# Side-chain swaps in a nanobody against a barstar domain protein

The target was a barstar (barnase inhibitor) domain-containing protein from Actinomycetes.

Target sequence: MPFPRPPIRSELPWLTSGPLWRIHVDGQEELDAFLHRWDYERVILEGSRMTTRASAHAHLHEVFDLAAWAGPNWDAFNDAFGHWVTQHDGIRLAVIWRDLDIAAAAAPASTAEMVWGLLECKVGDMPTLNPRNTAEITMDLFVVGDGDDFDRPT

Starting nanobody, numbered sequentially along the chain: QVQLQESGGGLVQAGGSLRLSCTTSGFTDDKAFVSWFRQAPGEEREFVGDIRYSGDRARYADSVKGRFTISRDNAKNTFYLQMNSLKTEDTAVYYCARNPAAFGEGFNFSAWPWGQGTQVTVSS

Folding the sequences together gives this model.
């Protein structure tokens, strides 16, 4: 049974981007308050550490504390993260990217792949190690930055 | 049109120092960064560090933090990468580029023009 999704647009009405929300740094405190109020678990991705395909996958595995033997590729991440989801059934997860623009500048194809891969997870359940597993999470994706195309409070 | 030109590369012994320059023109957005990247043969480009054109924010890769410093010349539209305590692993072609700090619609990342780069070689 899906965990109810907080009404993010009602709570943060200045947001116009999505499904990957671009949050201006001026909105960081309001974002933090929203995530706290709705008991989100948080994962921070540092774009400055994601400047190659290999380092991006290594960073993903690190922040989710995934098995060290997993390779730096999407197949390995999907397998390990599917297991991670079974251990965290019913939570709300906020994935917060900092400095994603650095990753995009350094490795545009790898970064686009990362964005699309995580967006696919948000739309549906992550694959699990056991196909009979019905574990689910609510996942919301945020990028924090200060470029002109980031949403900011009025 | 934004233009960036790197200079100052060379051969230096491990433990030494070198300063690279990035001369800029055509910047119209104070929010953009002048970013330094490096690329060793057979590897993807690696972020080194950057500074916002306005000067109010600087970012550094963990591998260079404490050893490299980025600064700007307020009068000349020139940005510097000061590299201290150089290691052989710092050997690469160094590029400066404009990073608009924005993604555009649908997160379609556009290729940025990169300069020719400047070779830094650190010998043991």
């Amino acid at each position: 049974m899906p965990f109810p999704r907080p009404p993010i647009r009602s709570e943060l009405p200045w947001l116009t981007s999505g499904p990957l929300w671009r949050i201006h740094v001026d909105g960081q405190e309001e974002l933090d308050a929203f995530l706290h109020r709705w008991d989100y678990e948080r994962v921070i991705l540092e774009g400055s550490r994601m400047t190659t395909r290999a380092s991006a996958h290594a960073h993903l595995h690190e922040v989710f504390d995934l098995a060290a033997w997993a390779g730096p590729n999407w197949d390995a991440f999907n397998d390990a993260f599917g297991h991670w989801v079974t251990q965290h059934d019913g939570i709300r997860l906020a994935v917060i990217w900092r400095d994603l623009d650095i990753a995009a500048a350094a490795a545009p194809a790898s970064t686009a792949e990362m964005v699309w891969g995580l967006l696919e997870c948000k739309v549906g359940d992550m694959p699990t190690l056991n196909p009979r597993n019905t574990a689910e999470i609510t996942m919301d994706l945020f990028v924090v930055g200060d470029g002109d195309d980031f949403d900011r409070p009025t | 049109q934004v233009q960036l030109q790197e200079s100052g590369g060379g051969l230096v012994q491990a433990g030494g120092s070198l300063r690279l320059s990035c001369t800029t023109s055509g910047f119209t957005d104070d929010k953009a960064f002048v970013s330094w990247f490096r690329q060793a043969p057979g590897e993807e480009r690696e972020f080194v560090g950057d500074i916002r054109y306005s000067g109010d924010r600087a970012r550094y890769a963990d591998s260079v933090k404490g050893r490299f410093t980025i600064s700007r010349d307020n009068a000349k539209n020139t940005f510097y990468l000061q590299m201290n305590s150089l290691k052989t692993e710092d050997t690469a072609v160094y590029y400066c580029a404009r990073n608009p700090a924005a993604f555009g619609e649908g997160f379609n990342f556009s290729a940025w023009p990169w300069g020719q780069g400047t070779q830094v070689t650190v010998s043991s």

Every structure and outcome described here came from a model's prediction, and none from an experiment.

## 1. R59K and N99G

Predicted binding after R59K and N99G was far weaker than for the starting design, the first parent. In CDR2, R59 had formed salt bridges with target D99 and D101 and rested against target I102. In CDR3, N99 had hydrogen-bonded to the same D101.

The mutant could not be placed reliably on the target. Lysine keeps the charge but lacks arginine's broad guanidinium group, and glycine has no side chain to offer a hydrogen bond, so either swap could have been responsible.

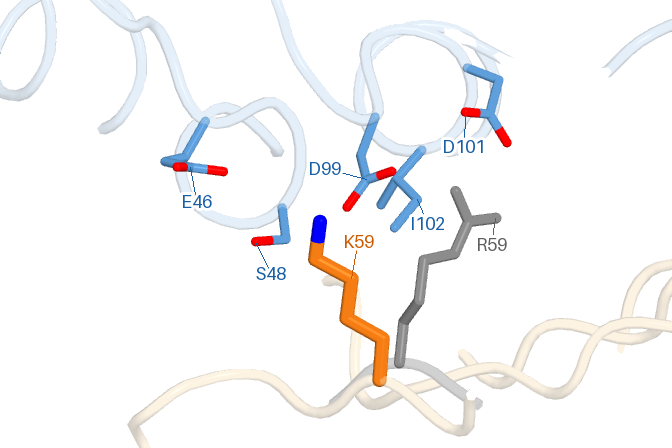
R59K is overlaid on the parent's pose, with the old side chain in gray, the new one in orange and target E46, S48, D99, D101 and I102 in blue. Dashes in these pictures mark polar contacts in a single prediction; the description keeps to bonds found in a majority of the models.

## 2. E105W

Per the model, E105W appeared to compromise binding, and the parent stayed. E105, in CDR3, had made no lasting contact with the target, and the tryptophan mutant had no dependable pose. The contacts therefore did not explain the cost of trading an acid for a bulky aromatic ring.

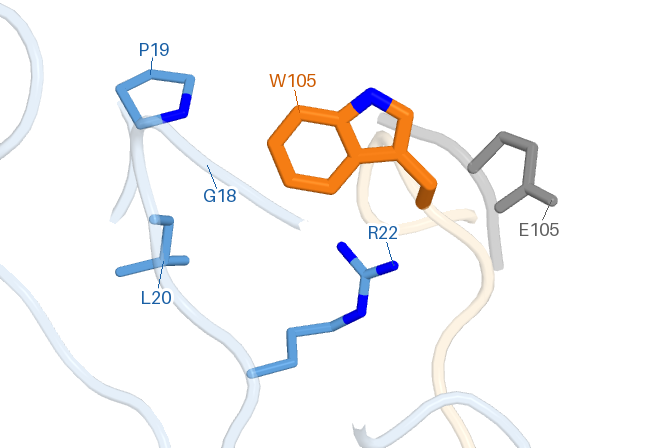
E105W is shown with target G18, P19, L20 and R22.

## 3. K31R and N99H

With K31R and N99H in the binder, its affinity was expected to fall steeply. K31, in CDR1, had sat near the like-charged target R152, and arginine kept that positive charge. Histidine put a larger ring in place of the N99 amide that had bonded to target D101. No clear binding position emerged. This was another poor result involving N99, although the accompanying swap again prevented assigning the blame.

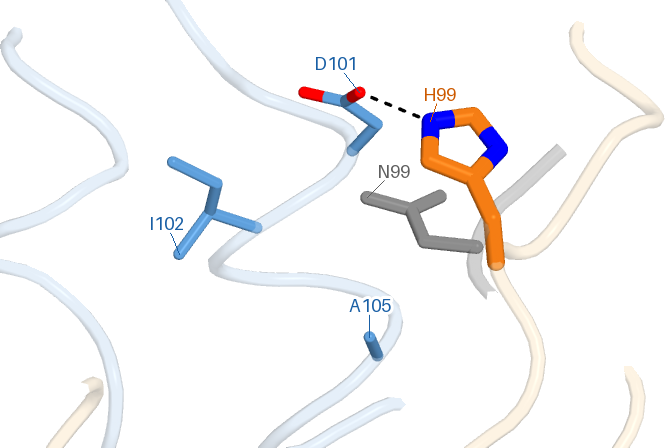
N99H is shown with target D101, I102 and A105.

## 4. R57N

Computed binding after R57N was much weaker. R57, in CDR2, had formed salt bridges with target D99 and D146, linking separate loops of the target. Asparagine is neutral and far shorter, so it probably could not span those acids, though the mutant's placement was too uncertain to confirm this. The starting design remained the parent.

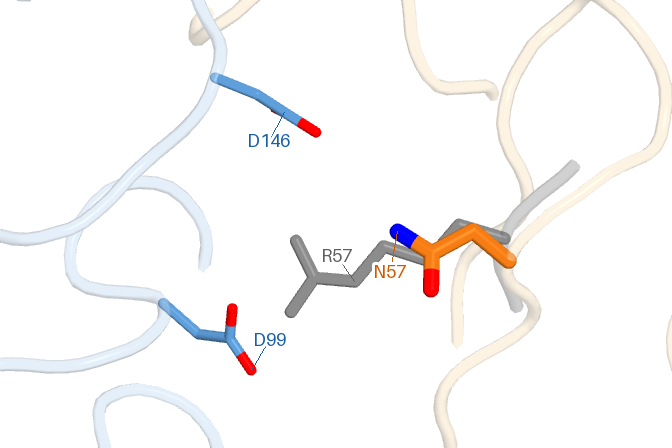
R57N is overlaid on the parent's pose beside target D99 and D146.

## 5. A101N and F109P

In the prediction, the CDR3 swaps A101N and F109P appeared to boost binding, and this mutant became the parent. Binder A101 had only grazed the target, whereas N101 hydrogen-bonded to target D146. F109 had lain against target A104, P108, T111 and A112, and the smaller proline settled on A104, A105 and P108 of that helical surface.

Elsewhere, binder R45 gained a hydrogen bond to the backbone of target A105, and binder E44 lost its packing against target T52. Binder F103 traded target L100 and D101 for the strand residues L20 and R22. Proline restricts the backbone and may have favored a useful CDR3 shape, but this mutant alone could not separate the swaps.

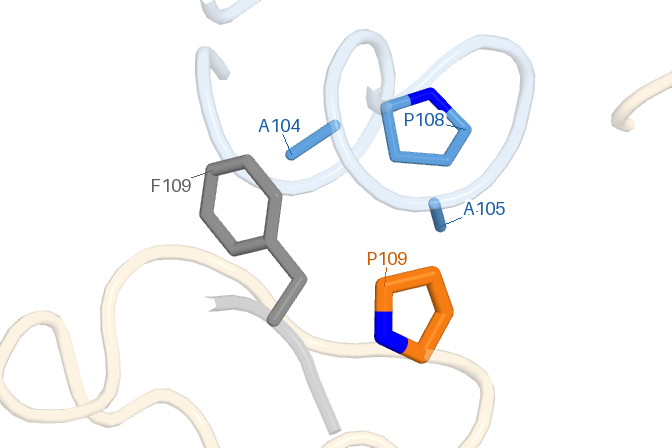
F109P is shown with target A104, A105 and P108, with the old binder overlaid on the new pose.

## 6. N99P

For a binder carrying N99P, affinity was predicted to drop sharply, so the swap was not kept. Proline removed the amide that had hydrogen-bonded to target D101, and no trustworthy pose resulted. It may also have distorted the start of CDR3. Still, the glycine and histidine mutants had fared badly too, making a need for asparagine's particular fit to D101 the simplest shared explanation.

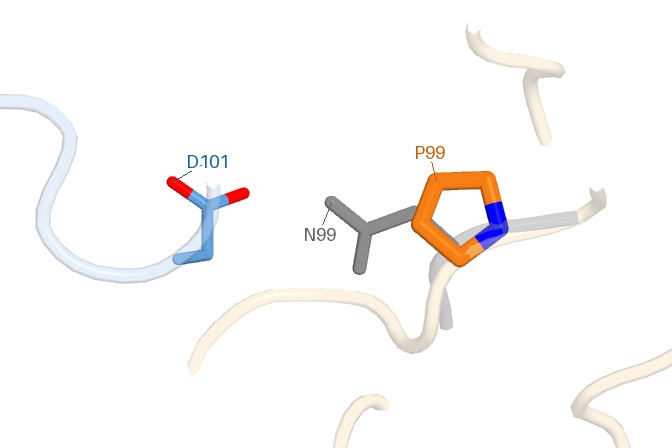
N99P is overlaid on the parent's pose beside target D101.

## 7. G106I

Modelled binding after G106I was stronger, and the swap was carried forward. G106, in CDR3, had had no consistent partner on the target. Isoleucine reached the helical target residues L100, D101 and A104, while the neighboring binder F107 left L100 and gained contact with target T111 and A112. Binder D29 also no longer sat near the like-charged target D148. The likely benefit was that a branched hydrocarbon covered a largely nonpolar patch that glycine could not reach.

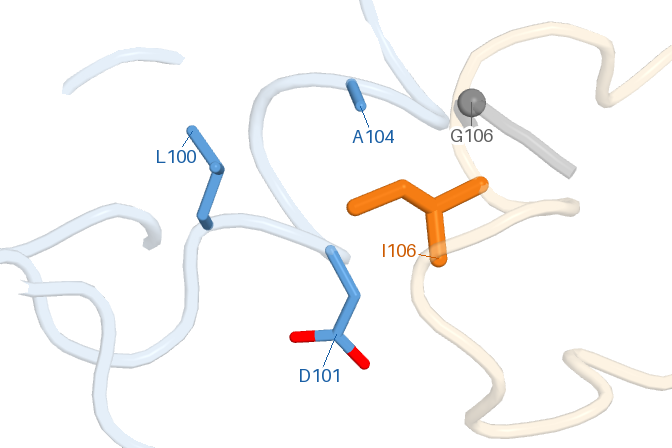
G106I is shown with target L100, D101 and A104, with the old binder overlaid on the new pose.

## 8. F107M and P109Y

Per the calculation, F107M with P109Y appeared to compromise binding severely. In the parent's CDR3, F107 had covered target A104, T111 and A112, and P109 had sat against target A105 and P108. The mutant could not be positioned with any certainty. Methionine replaced a flat ring with a flexible chain, and tyrosine added bulk while releasing proline's backbone constraint. Either might have spoiled the fit, and neither was kept.

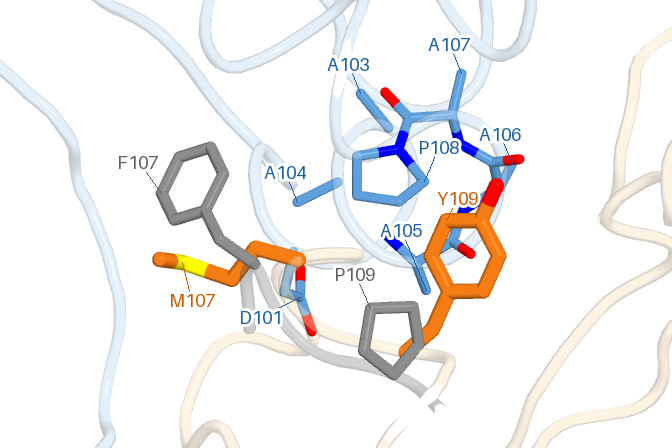
F107M and P109Y are overlaid on the parent's pose beside target D101, A103, A104, A105, A106, A107 and P108.

## 9. K31S

With K31S in the binder, its affinity was expected to hold about steady, and the parent was retained. In that parent, K31 formed a salt bridge with target D148 but also lay near target R152. Serine only brushed target D146 and D148, and binder D50 came close to target D101. Removing the lysine gave up an attraction and a repulsion together, and they may have roughly cancelled.

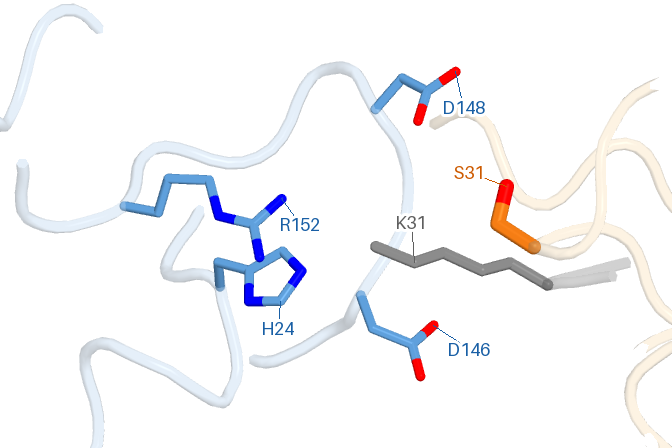
K31S is shown with target H24, D146, D148 and R152.

## 10. N101A

Predicted binding after N101A was stronger, and this return to the starting residue gave the new parent. The asparagine's hydrogen bond to target D146 was lost, but alanine nestled against D146 and its backbone hydrogen-bonded to that of target G147. Binder F33 also gained contact with D146, while binder D50 drew near target D101.

The small side chain seemed to let CDR3 lie closer to the target loop. The result also suggested that the gain in mutant 5 had come from the proline.

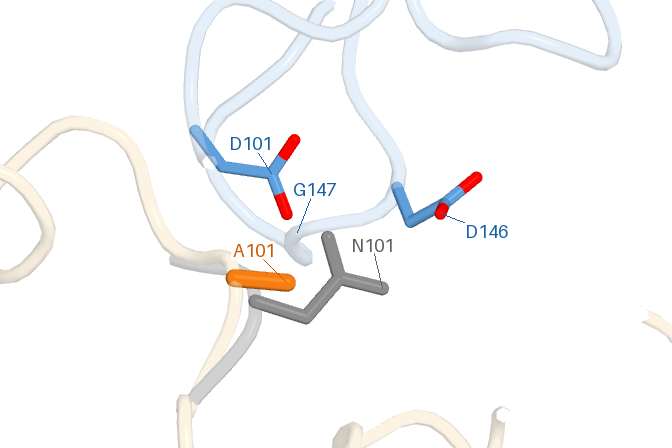
N101A is shown with target D101, D146 and G147.

## 11. I106L

According to the model, I106L appeared to weaken binding greatly, so isoleucine stayed. Leucine still touched target L100 and D101 but no longer reached A104. These side chains are isomers of similar hydrophobicity, which pointed to shape as the cause. Isoleucine branches nearer the backbone, and that may have suited it to this stretch of helix.

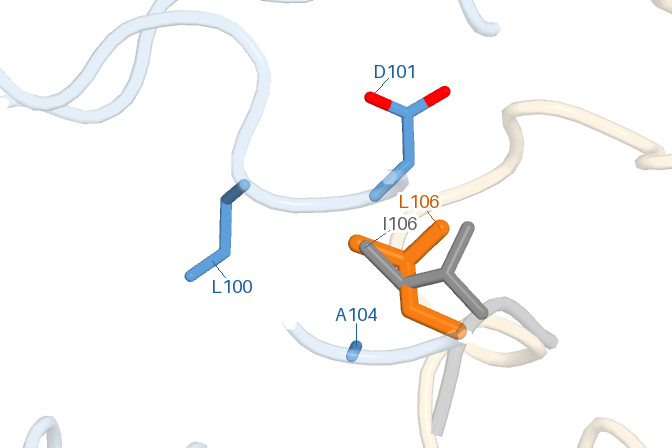
I106L is shown with target L100, D101 and A104.

## 12. R52L

For a binder carrying R52L, affinity was predicted to fall, and the swap was dropped. R52, in CDR2, had formed a salt bridge with target D146, which leucine hardly reached. Binder P109 also lost contact with target A105. Binder D50 was no longer close to the like-charged target D101, but any relief apparently did not make up for losing a charged partner for the acidic loop.

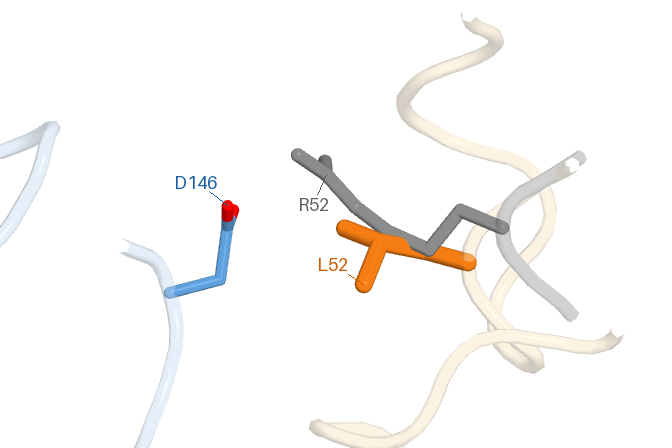
R52L is shown with target D146.

## 13. R59K and A101E

Computed binding after R59K and A101E was far weaker, leaving the parent unchanged. R59 had paired with target D99 and D101, and binder A101 had fitted closely against target D146 and G147. No reliable complex was obtained. Glutamate would bring bulk and negative charge to an already acidic loop, while lysine might not reproduce arginine's bridging. Both R59K mutants contained another swap, so lysine's own effect remained unresolved.

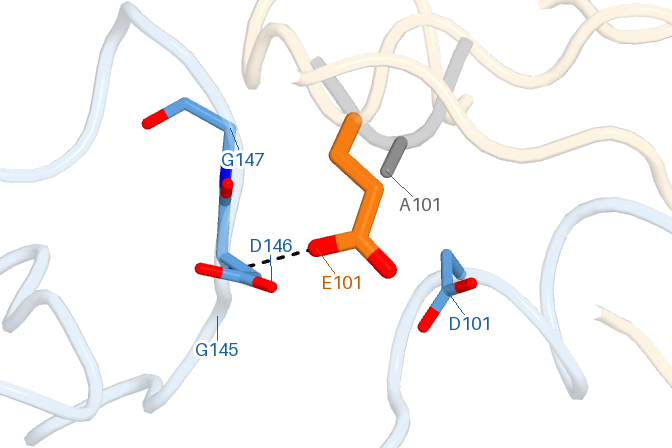
A101E is shown with target D101, G145, D146 and G147.

## 14. D50L

Per the prediction, D50L appeared to damage binding badly, and it was not carried forward. D50, in CDR2, had lain near the like-charged target D101, and leucine instead met target A105 and A106.

The surrounding contacts shifted as well. Binder F33 moved from target D146 to D101 and I102, and binder F47 gained target A106. Binder F37 lost target A105, and binder K31 lost its salt bridge with target D148. The aspartate may have helped organize this arginine-rich face of the binder, so that removing an apparent repulsion disturbed more valuable interactions.

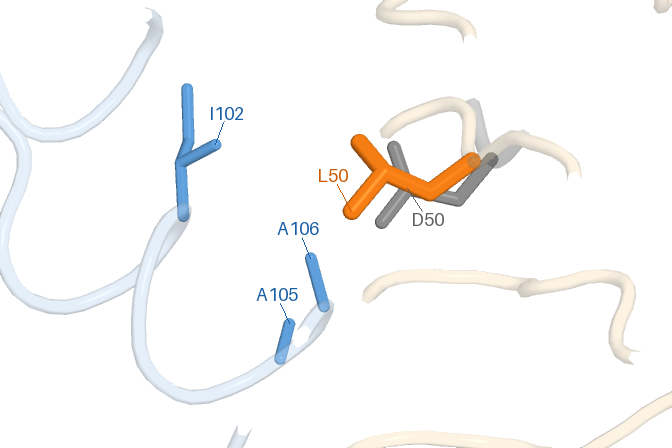
D50L is shown with target I102, A105 and A106, with the old binder overlaid on the new pose.

## 15. P109V

With P109V in the binder, its affinity was expected to decline, so proline was kept. P109 had rested on target A105 and P108, whereas valine touched only A105. Valine is also compact and nonpolar, so the loss probably reflected something particular to proline's ring, either its fit or its restraint of the CDR3 backbone.

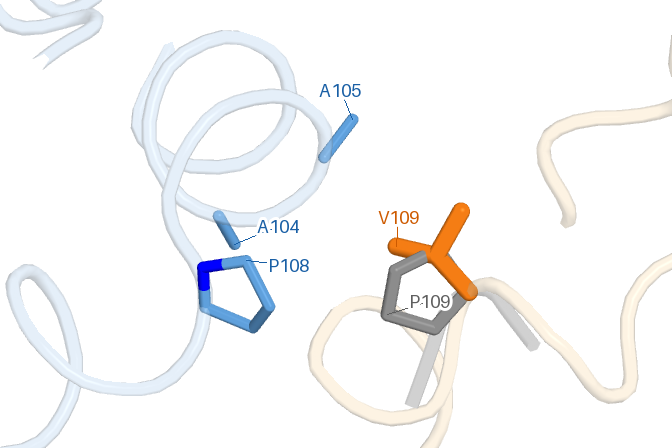
P109V is shown with target A104, A105 and P108.

## 16. R59Y

Modelled binding after R59Y was much weaker, and the parent stood. The mutant had no convincing pose to inspect. In principle, tyrosine could replace arginine's packing against target I102, but it cannot form salt bridges with target D99 and D101. As a lone swap, it tied the loss to position 59 and suggested that those charge pairs mattered.

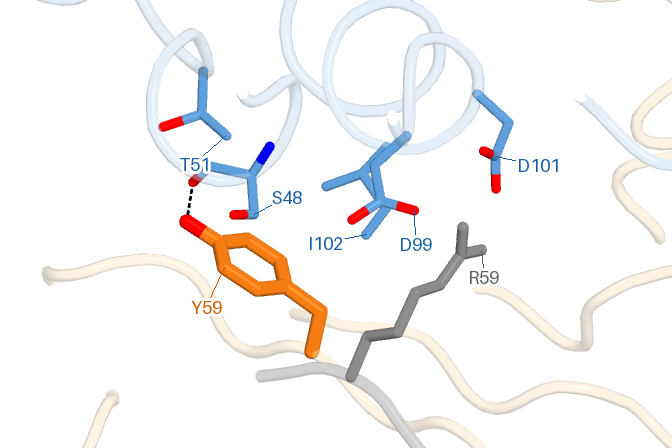
R59Y is shown with target S48, T51, D99, D101 and I102.

## 17. P109F

In the model, P109F appeared to compromise binding heavily, and it was not kept. The restored phenylalanine touched target A105 and P108, just as proline had, and the only other change was that binder D50 no longer lay near target D101. The contacts thus did not explain the loss. Taken with the valine mutant, the result suggested that proline contributed by shaping the loop.

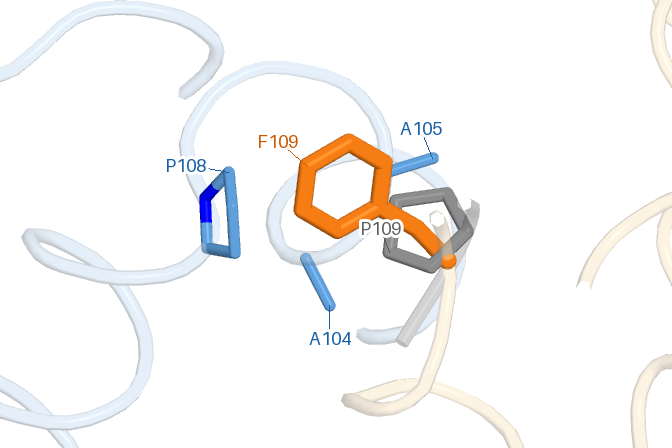
P109F is shown with target A104, A105 and P108.

## 18. R57G and I106V

For a binder carrying R57G and I106V, affinity was predicted to fall a long way, and the parent was retained. Glycine gave up R57's salt bridges with target D99 and D146 and made no stable contact in their place. Valine kept target D101 and A104 but fell short of L100, and binder A101 lost its backbone hydrogen bond to target G147. The result agreed with the earlier sensitivity of both positions, but could not be divided between them.

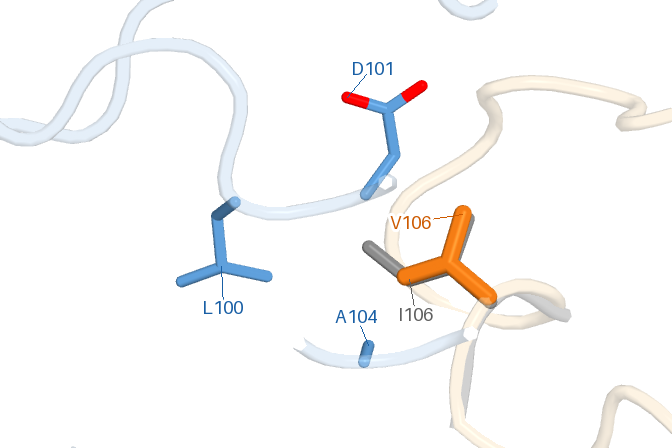
I106V is shown with target L100, D101 and A104.

## The best design

Mutant 10 was the best overall and was predicted to bind far better than the starting design. It differed from the start only by G106I and F109P, because position 101 had returned to alanine.

Final sequence: QVQLQESGGGLVQAGGSLRLSCTTSGFTDDKAFVSWFRQAPGEEREFVGDIRYSGDRARYADSVKGRFTISRDNAKNTFYLQMNSLKTEDTAVYYCARNPAAFGEIFNPSAWPWGQGTQVTVSS

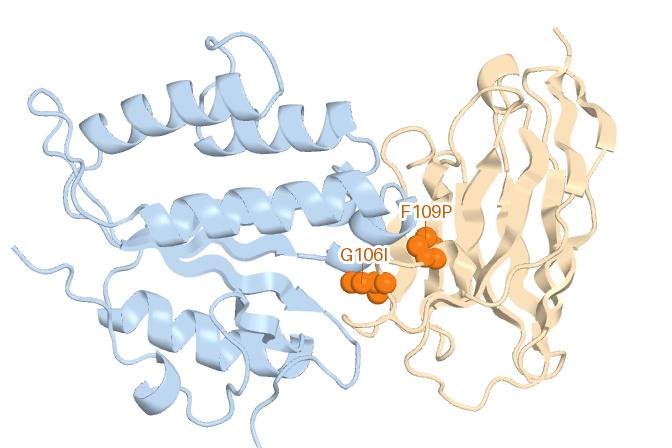
The final complex is shown with the target in pale blue, the binder in pale orange and the side chains from G106I and F109P as orange spheres.

## What this target wants from a binder

The predictions favored arginines at binder positions 52, 57 and 59, facing the acidic patch of target D99, D101 and D146. They also favored asparagine at binder position 99, hydrogen-bonded to target D101, and a small alanine at binder position 101, lying against target D146 and G147.

On the target's helical surface, they favored nonpolar side chains of specific shape: isoleucine at binder position 106, across target L100, D101 and A104, and proline at 109, against target A105 and P108. Binder F33, F37, F47, F103, F107 and W112 supplied aromatic packing, although none was swapped on its own. Binder position 31 accepted serine about as well as lysine.

The predictions argued against replacing the CDR2 arginines with neutral residues, altering binder N99, enlarging binder A101 or putting tryptophan at 105. They also disfavored seemingly mild changes to the binder, namely leucine for I106 and valine for P109, as well as leucine for D50, even though that aspartate sat beside a like charge on the target.